Designing a minibinder against a bacterial restriction endonuclease

A lysine juts from a helix near the start of this bacterial restriction endonuclease, a long, charged side chain among small alanines, serines and a threonine. That helix and the loops around it form the site for a 70-residue minibinder.

The target sequence: MTRNRSSAKAAGTAFELLIANYLAQHIDDRIERRVKHGANDRGDIGGLRVLGNRWVIEAKDYGGRMLPATWVGEAAVEAANDDAIGGVVAIKRKGTRVPGQQFVLMTVDDFVALVTGDRP

The starting binder: MTVEERARELLREYPSDLDKIMALGNNMGVDGAEFLVALARVLTEEDRAEYIRSGTLTEEDVEALVEAAQ

The predicted pose of the binder on its target:
């Protein structure tokens, strides 16, 4: 009801651009939205490296709705496709447009890997 | 100024830098999707082709934006 397919695609594209631009500004200007994925999806945003390890980033805009288990599972598959140590999910919050206020979803193991550089 | 007028200004100033346009457009107090759709209304066919050629947007992205802008 709130979105048709073209509007949902437009929202997804806008959120991917928003997050990629923010991360590029604050972390590393090589972080960018991926627009051609080929046969294997390697995440929406690439170029993030932490302690020498590559990370992939998914971007989800479901109007504040969350599907945590599904999304971390998808991010893990995409990280594997990119030979990354892990993947995280940027999630659009209801009620704010501020990029730094959007959520990042990861498992506790992902958090350990992010902080230490090694998967437990 | 309207969202569409701002999109036109930014497109003139940064014609090939969508990332910059979106970052500055975020200051309009509207949702990013709304701003991107407004931008799509003012893109020429040449602008769209260039974004596709450069890899800035996919053909699917452009098709969805054009439809949403109608």
């Amino acid at each position: 009801m709130t979105r048709n397919r073209s509007s949902a695609k437009a929202a997804g594209t806008a959120f991917e651009l928003l997050i990629a631009n923010y991360l590029a500004q604050h972390i590393d200007d090589r972080i960018e939205r991926r627009v051609k994925h080929g046969a294997n999806d390697r995440g929406d945003i690439g170029g993030l490296r932490v302690l020498g390890n590559r990370w992939v980033i998914e971007a989800k805009d479901y109007g504040g709705r969350m599907l945590p288990a599904t999304w971390v599972g998808e991010a893990a598959v995409e990280a594997a496709n990119d030979d990354a140590i892990g993947g995280v999910v940027a999630i659009k919050r209801k009620g704010t447009r501020v990029p730094g206020q959007q959520f990042v979803l990861m498992t506790v193991d992902d958090f350990v890997a992010l902080v230490t550089g090694d998967r437990p | 100024m309207t969202v569409e007028e701002r999109a036109r200004e930014l497109l003139r100033e940064y014609p090939s830098d969508l990332d910059k346009i979106m970052a500055l457009g975020n200051n309009m107090g509207v949702d990013g999707a709304e701003f991107l759709v407004a931008l799509a209304r003012v893109l020429t066919e040449e602008d769209r082709a260039e974004y596709i050629r450069s890899g800035t947007l996919t053909e699917e992205d452009v098709e969805a934006l054009v439809e949403a802008a109608q």

Every structure and every effect on binding described here is computed rather than measured.

In the starting model, the lysine, K9, lies against binder E60 and A64. Binder D61 forms salt bridges with target K9 and R33 and a hydrogen bond to target T13. Binder A33, L36 and L65 cover the target's alanines, while binder D19 rests on target N21. Each variant below is made from the best design so far, and every replacement is in the binder.

What is the effect of A33V on binding? Prediction: unfavourable, binding suffers. A33, in the binder's third helix, sits against target A11. With valine there, the binder cannot be placed reliably, perhaps because a branched side chain needs more room than two facing alanines leave.

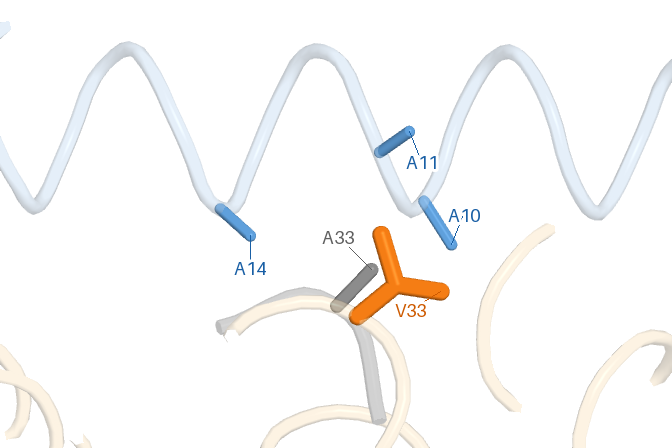
A33V beside target A10, A11 and A14, with the old side chain in gray, the new one in orange and target residues in blue. Here and below, any dashes link polar atoms that lie close in one sampled model; the text follows the consensus of the predictions, so the two can differ.

Does L36R make the binder less effective? Prediction: yes, far less effective. L36, also in the third helix, lies across target T13 and A14, and the variant has no dependable docked structure. Arginine probably brings too much length and an unpaired charge to a largely nonpolar patch.

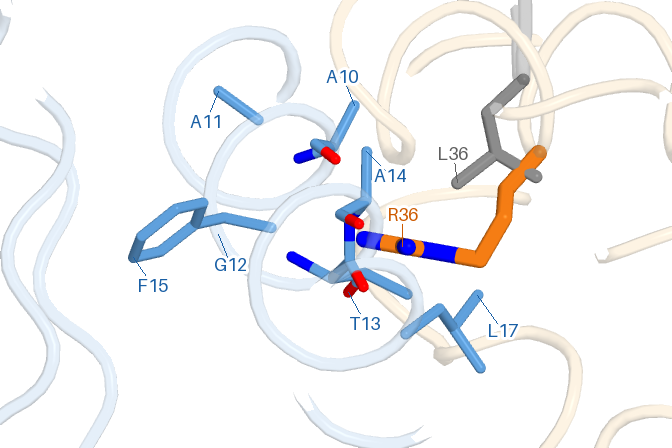
L36R laid onto the earlier pose, near target residues including T13, A14 and L17.

Would D19Y + A33I + A64L give a better binder? Prediction: no, a worse one. The original residues touch target N21, A11 and K9, respectively. All three replacements add hydrophobic bulk, and the binder's position becomes uncertain. Crowding at position 33 would agree with A33V, but no single replacement can be blamed.

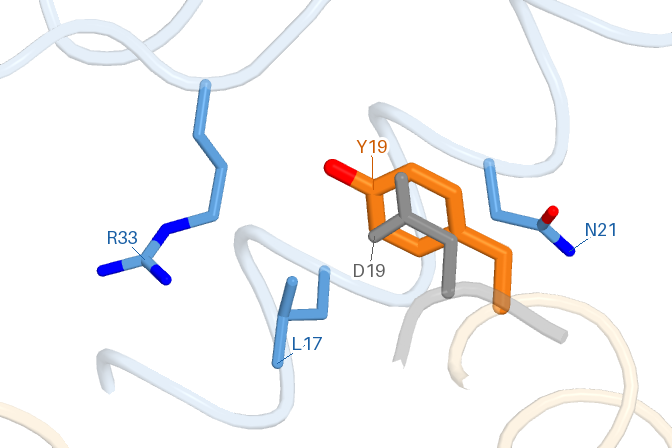
D19Y with target L17, N21 and R33.

How does L36N + E60M + A64L affect binding? Prediction: unfavourably, binding weakens. Asparagine puts a polar amide where leucine covers target T13 and A14, while the other replacements remove an acid and add bulk beside target K9. Any of these could matter, and no clear arrangement emerges to tell them apart.

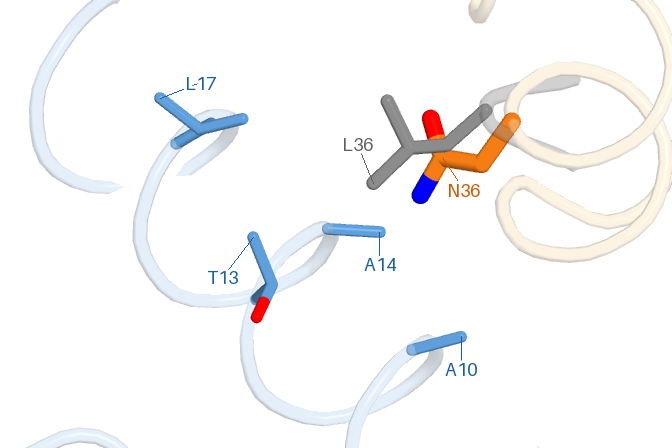
L36N laid onto the earlier pose, with target A10, T13, A14 and L17.

Is the binder less effective with A64E? Prediction: yes, less effective. A64, in the binder's fifth helix, rests against target K9. An acid beside a lysine sounds attractive, yet the complex is too uncertain to show a salt bridge. The position may simply be too close to the target for a long side chain.

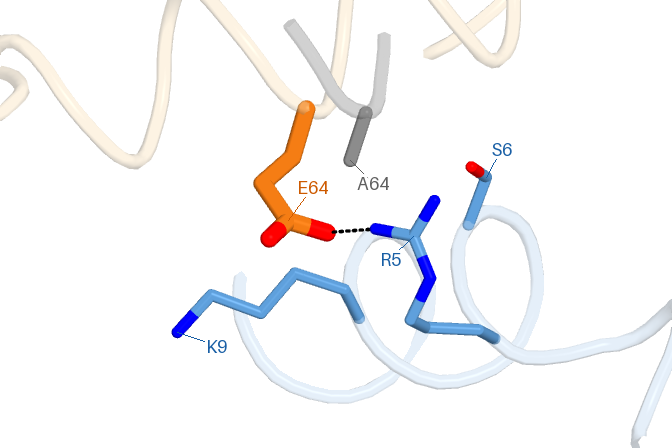
A64E with target R5, S6 and K9.

Would ordering L57Q get us a better binder? Prediction: no, a much worse one. L57 lies in a binder loop and only grazes target T13 and R33, so its contacts do not explain so large a loss. The glutamine variant has no settled placement; possibly the leucine supports the binder's own fold.

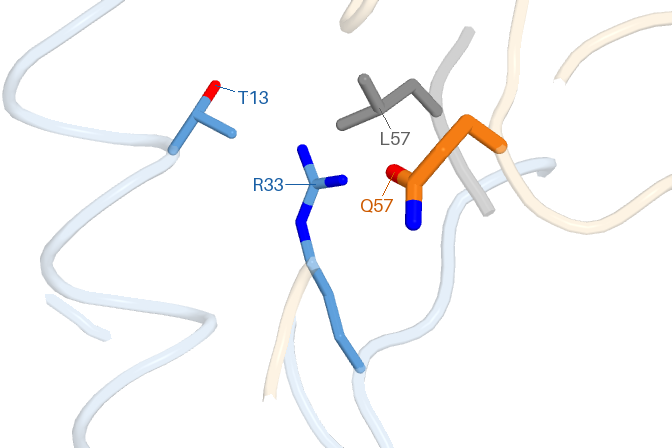
L57Q laid onto the earlier pose, with target T13 and R33.

What does E60W do to binding? Prediction: binding suffers badly. E60, in the binder's fifth helix, lies against target K9. Tryptophan trades a flexible, complementary acid for a large rigid ring, which may be why the model no longer finds a convincing fit.

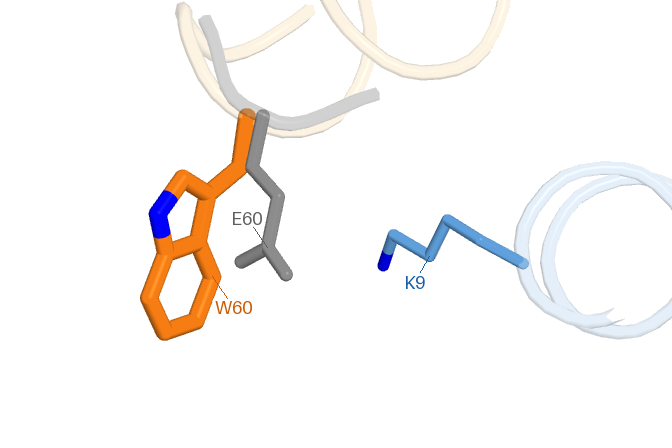
E60W laid onto the earlier pose, beside target K9.

Does T56S leave the binder less effective? Prediction: no, more effective. This loop threonine brushes target R33, and serine, with the same hydroxyl but no methyl, brushes both L17 and R33. Elsewhere, binder N26 settles against target L18 and binder D61 against target T13, so the benefit may come from a small shift in seating. The T56S variant becomes the best design so far.

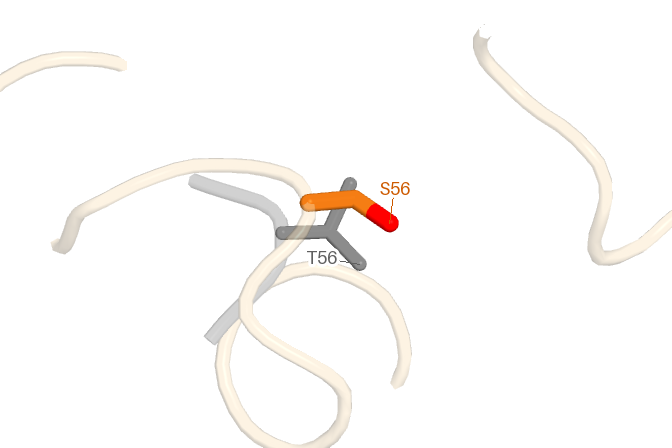
T56S, with no target residue close enough to be drawn.

Would A23I + L65D + E67A improve on that design? Prediction: no, it is far worse. Binder A23 has no consistent target contact, while L65 covers target A10 and E67 meets target S6. The variant cannot be docked with confidence. An acid against A10 is a plausible cost, although the replacements are not separated here.

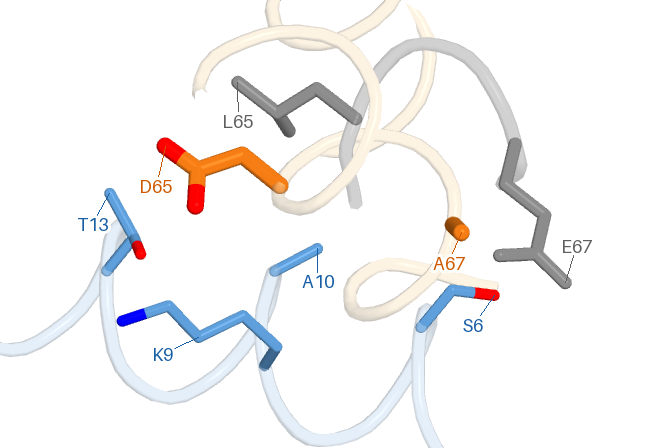
L65D and E67A laid onto the earlier pose, with target S6, K9, A10 and T13.

How does binding respond to D61Q? Prediction: very unfavourably. Binder D61 bridges target K9 and R33, and both touches and hydrogen-bonds to target T13. Glutamine can make hydrogen bonds, but it is longer and neutral, and the binding mode becomes unclear. The site seems to want a negative charge between these basic residues.

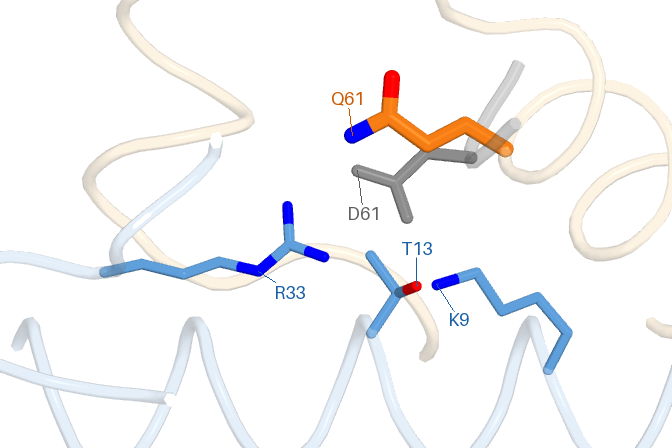
D61Q laid onto the earlier pose, with target K9, T13 and R33.

Does D31L + L36F + A64G make the binder less effective? Prediction: yes, by a wide margin. The variant removes a loop acid near target K92 and R97, sets a ring where leucine meets T13 and A14, and loses the methyl against S6 and K9. Glycine also tends to loosen helices. Without a trustworthy structure, the cause stays open.

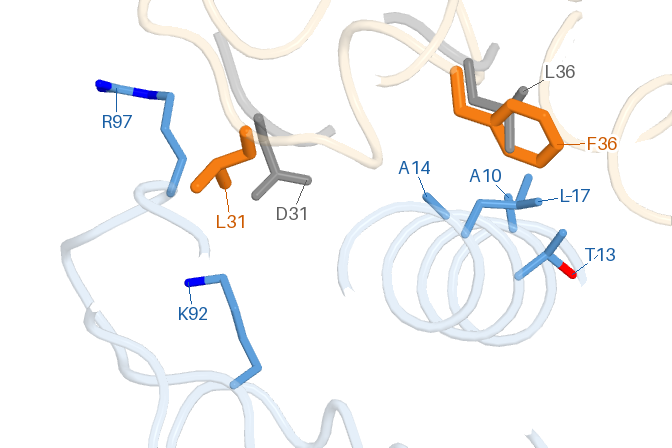
L36F and D31L with target residues including T13, A14, K92 and R97.

Would T58S give a better binder? Prediction: no, a worse one. In the binder's loop, T58 leans on target V35. With serine the binder docks differently, and S58 instead touches target A69 and makes a backbone hydrogen bond to target T70. Threonine's methyl may help hold this particular design in place.

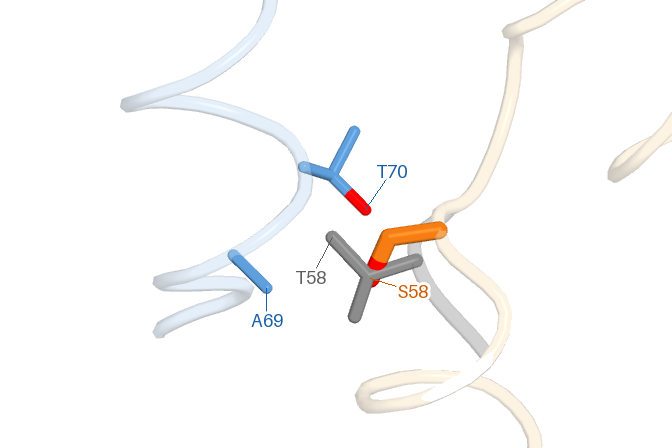
T58S with the old binder laid onto the new pose, beside target A69 and T70.

What is the effect of E67A? Prediction: unfavourable, binding weakens. E67, late in the binder's fifth helix, rests on target S6, which alanine hardly reaches. Binder A64 also loses its contact with S6, and binder D31 comes near a like charge, the target's own D61. The longer side chain probably steadies this end of the interface.

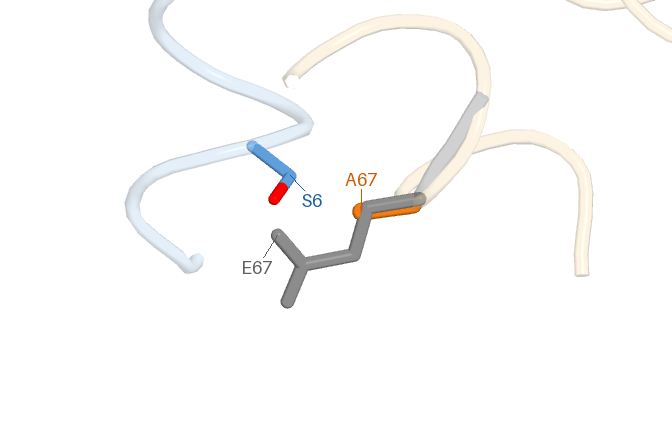
E67A beside target S6.

Is the binder less effective with L65Y? Prediction: yes, much less effective. Binder L65 fits against target A10, and tyrosine leaves no well-defined complex. Its ring and hydroxyl are probably too large or too polar here. Together with the variant containing L65D, this suggests a preference for a moderate aliphatic side chain.

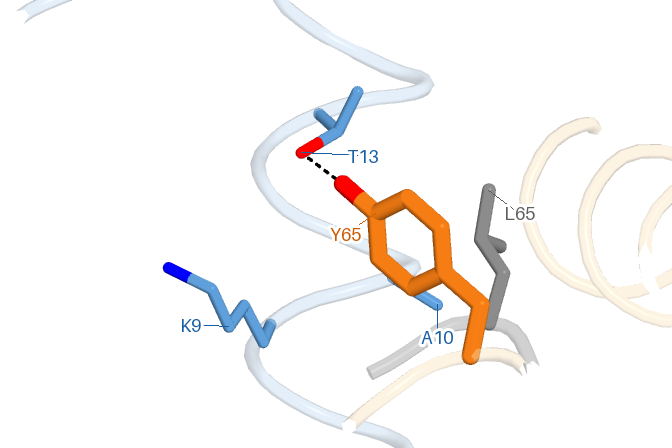
L65Y with target K9, A10 and T13.

Would ordering G32A get us a better binder? Prediction: yes, a far better one. G32, in the binder's third helix, only skims target A14 and L18, whereas alanine sits snugly on A14. The methyl plausibly fills a gap and stabilises the helix. That gain comes despite binder M22, N26 and A68 losing contact with target A14, L18 and S6, respectively. G32A joins T56S in the best design so far.

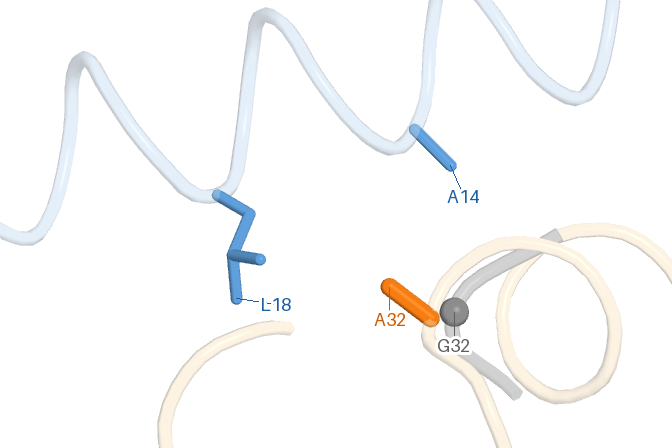
G32A with target A14 and L18.

How does D19R affect binding? Prediction: neutral, binding is about the same. D19, in the binder's second helix, touches target N21 and makes a backbone hydrogen bond to it. Arginine keeps these contacts and adds a hydrogen bond to the backbone of target I31, perhaps offset by the cost of ordering a flexible chain. The design keeps D19 at this step.

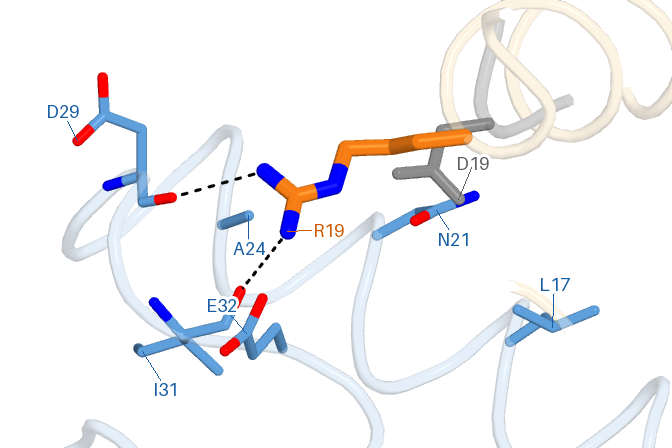
D19R with target residues including N21, D29 and I31.

Does D31N make the binder less effective? Prediction: yes, far less effective. In the best design so far, binder D31 forms a salt bridge with target K92. Asparagine, similar in size but neutral, loses it and merely grazes target R97. Binder M22 regains target A14 and binder N26 hydrogen-bonds to the backbone of R97, but apparently these cannot make up for the charge.

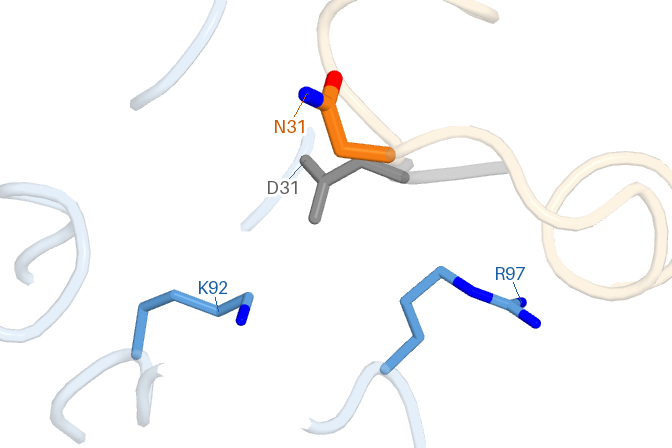
D31N with target K92 and R97.

Would D19R + D31E + T58S give a better binder? Prediction: yes, a better one. Binder E31 keeps the salt bridge to target K92 and also lies against R97. Binder R19 hydrogen-bonds to target N21 and the I31 backbone, while S58 has only a light hold on target V35. Binder E60 gains contact with target K9, and binder D61 loses its packing against T13. Glutamate's reach is a tempting explanation, since D19R alone is neutral and T58S alone hurts an earlier design, but D31E is never tested by itself. All three replacements are kept.

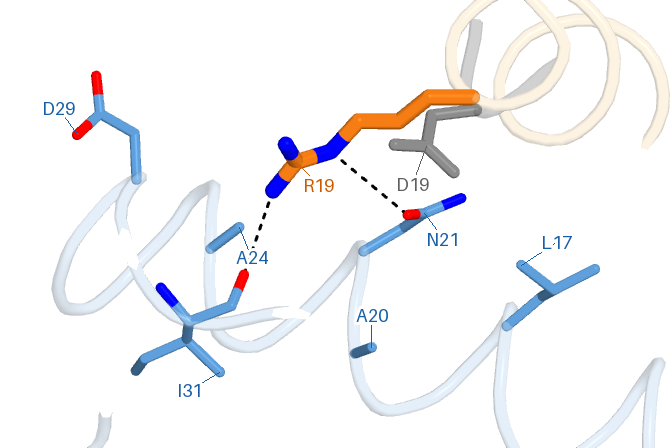
D19R with target residues including L17, N21 and I31.

The best design overall is D19R + D31E + G32A + T56S + T58S, which has a confidently modelled interface and is predicted to bind far better than the start.

Its sequence: MTVEERARELLREYPSDLRKIMALGNNMGVEAAEFLVALARVLTEEDRAEYIRSGSLSEEDVEALVEAAQ

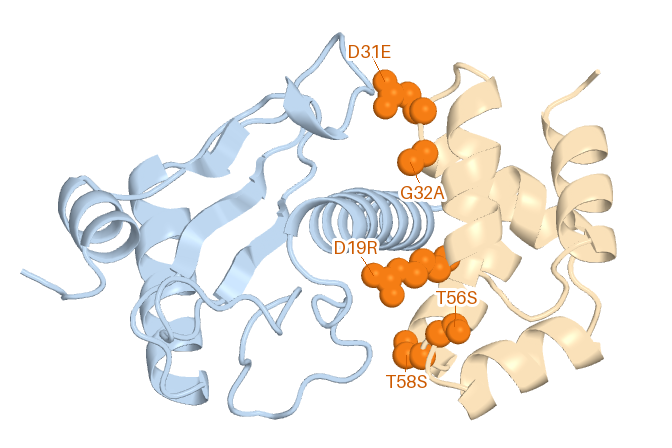
The whole final complex, with the target in pale blue, the binder in pale orange and side chains that differ from the start as orange spheres.

So what does this target want? The predictions favor a close nonpolar fit along its alanine-rich helix: alanines at binder positions 32 and 33 against target A14, L18 and A11, leucines at 36 and 65 over target T13, A14 and A10, and alanine at 64 beside target S6 and K9.

Around that core they favor acids: binder D61 between target K9 and R33, E60 beside K9, E67 at S6, and aspartate or glutamate at binder position 31 facing target K92. Binder position 19 accepts aspartate or arginine against target N21. In the binder's loop, serine is preferred at 56 and leucine at 57, while serine at 58 does well only in combination.

The changes to avoid, going by these predictions, are neutralising the salt-bridging acids, putting charge or bulk against the target's alanines, and leaving a glycine where a methyl group can reach the surface.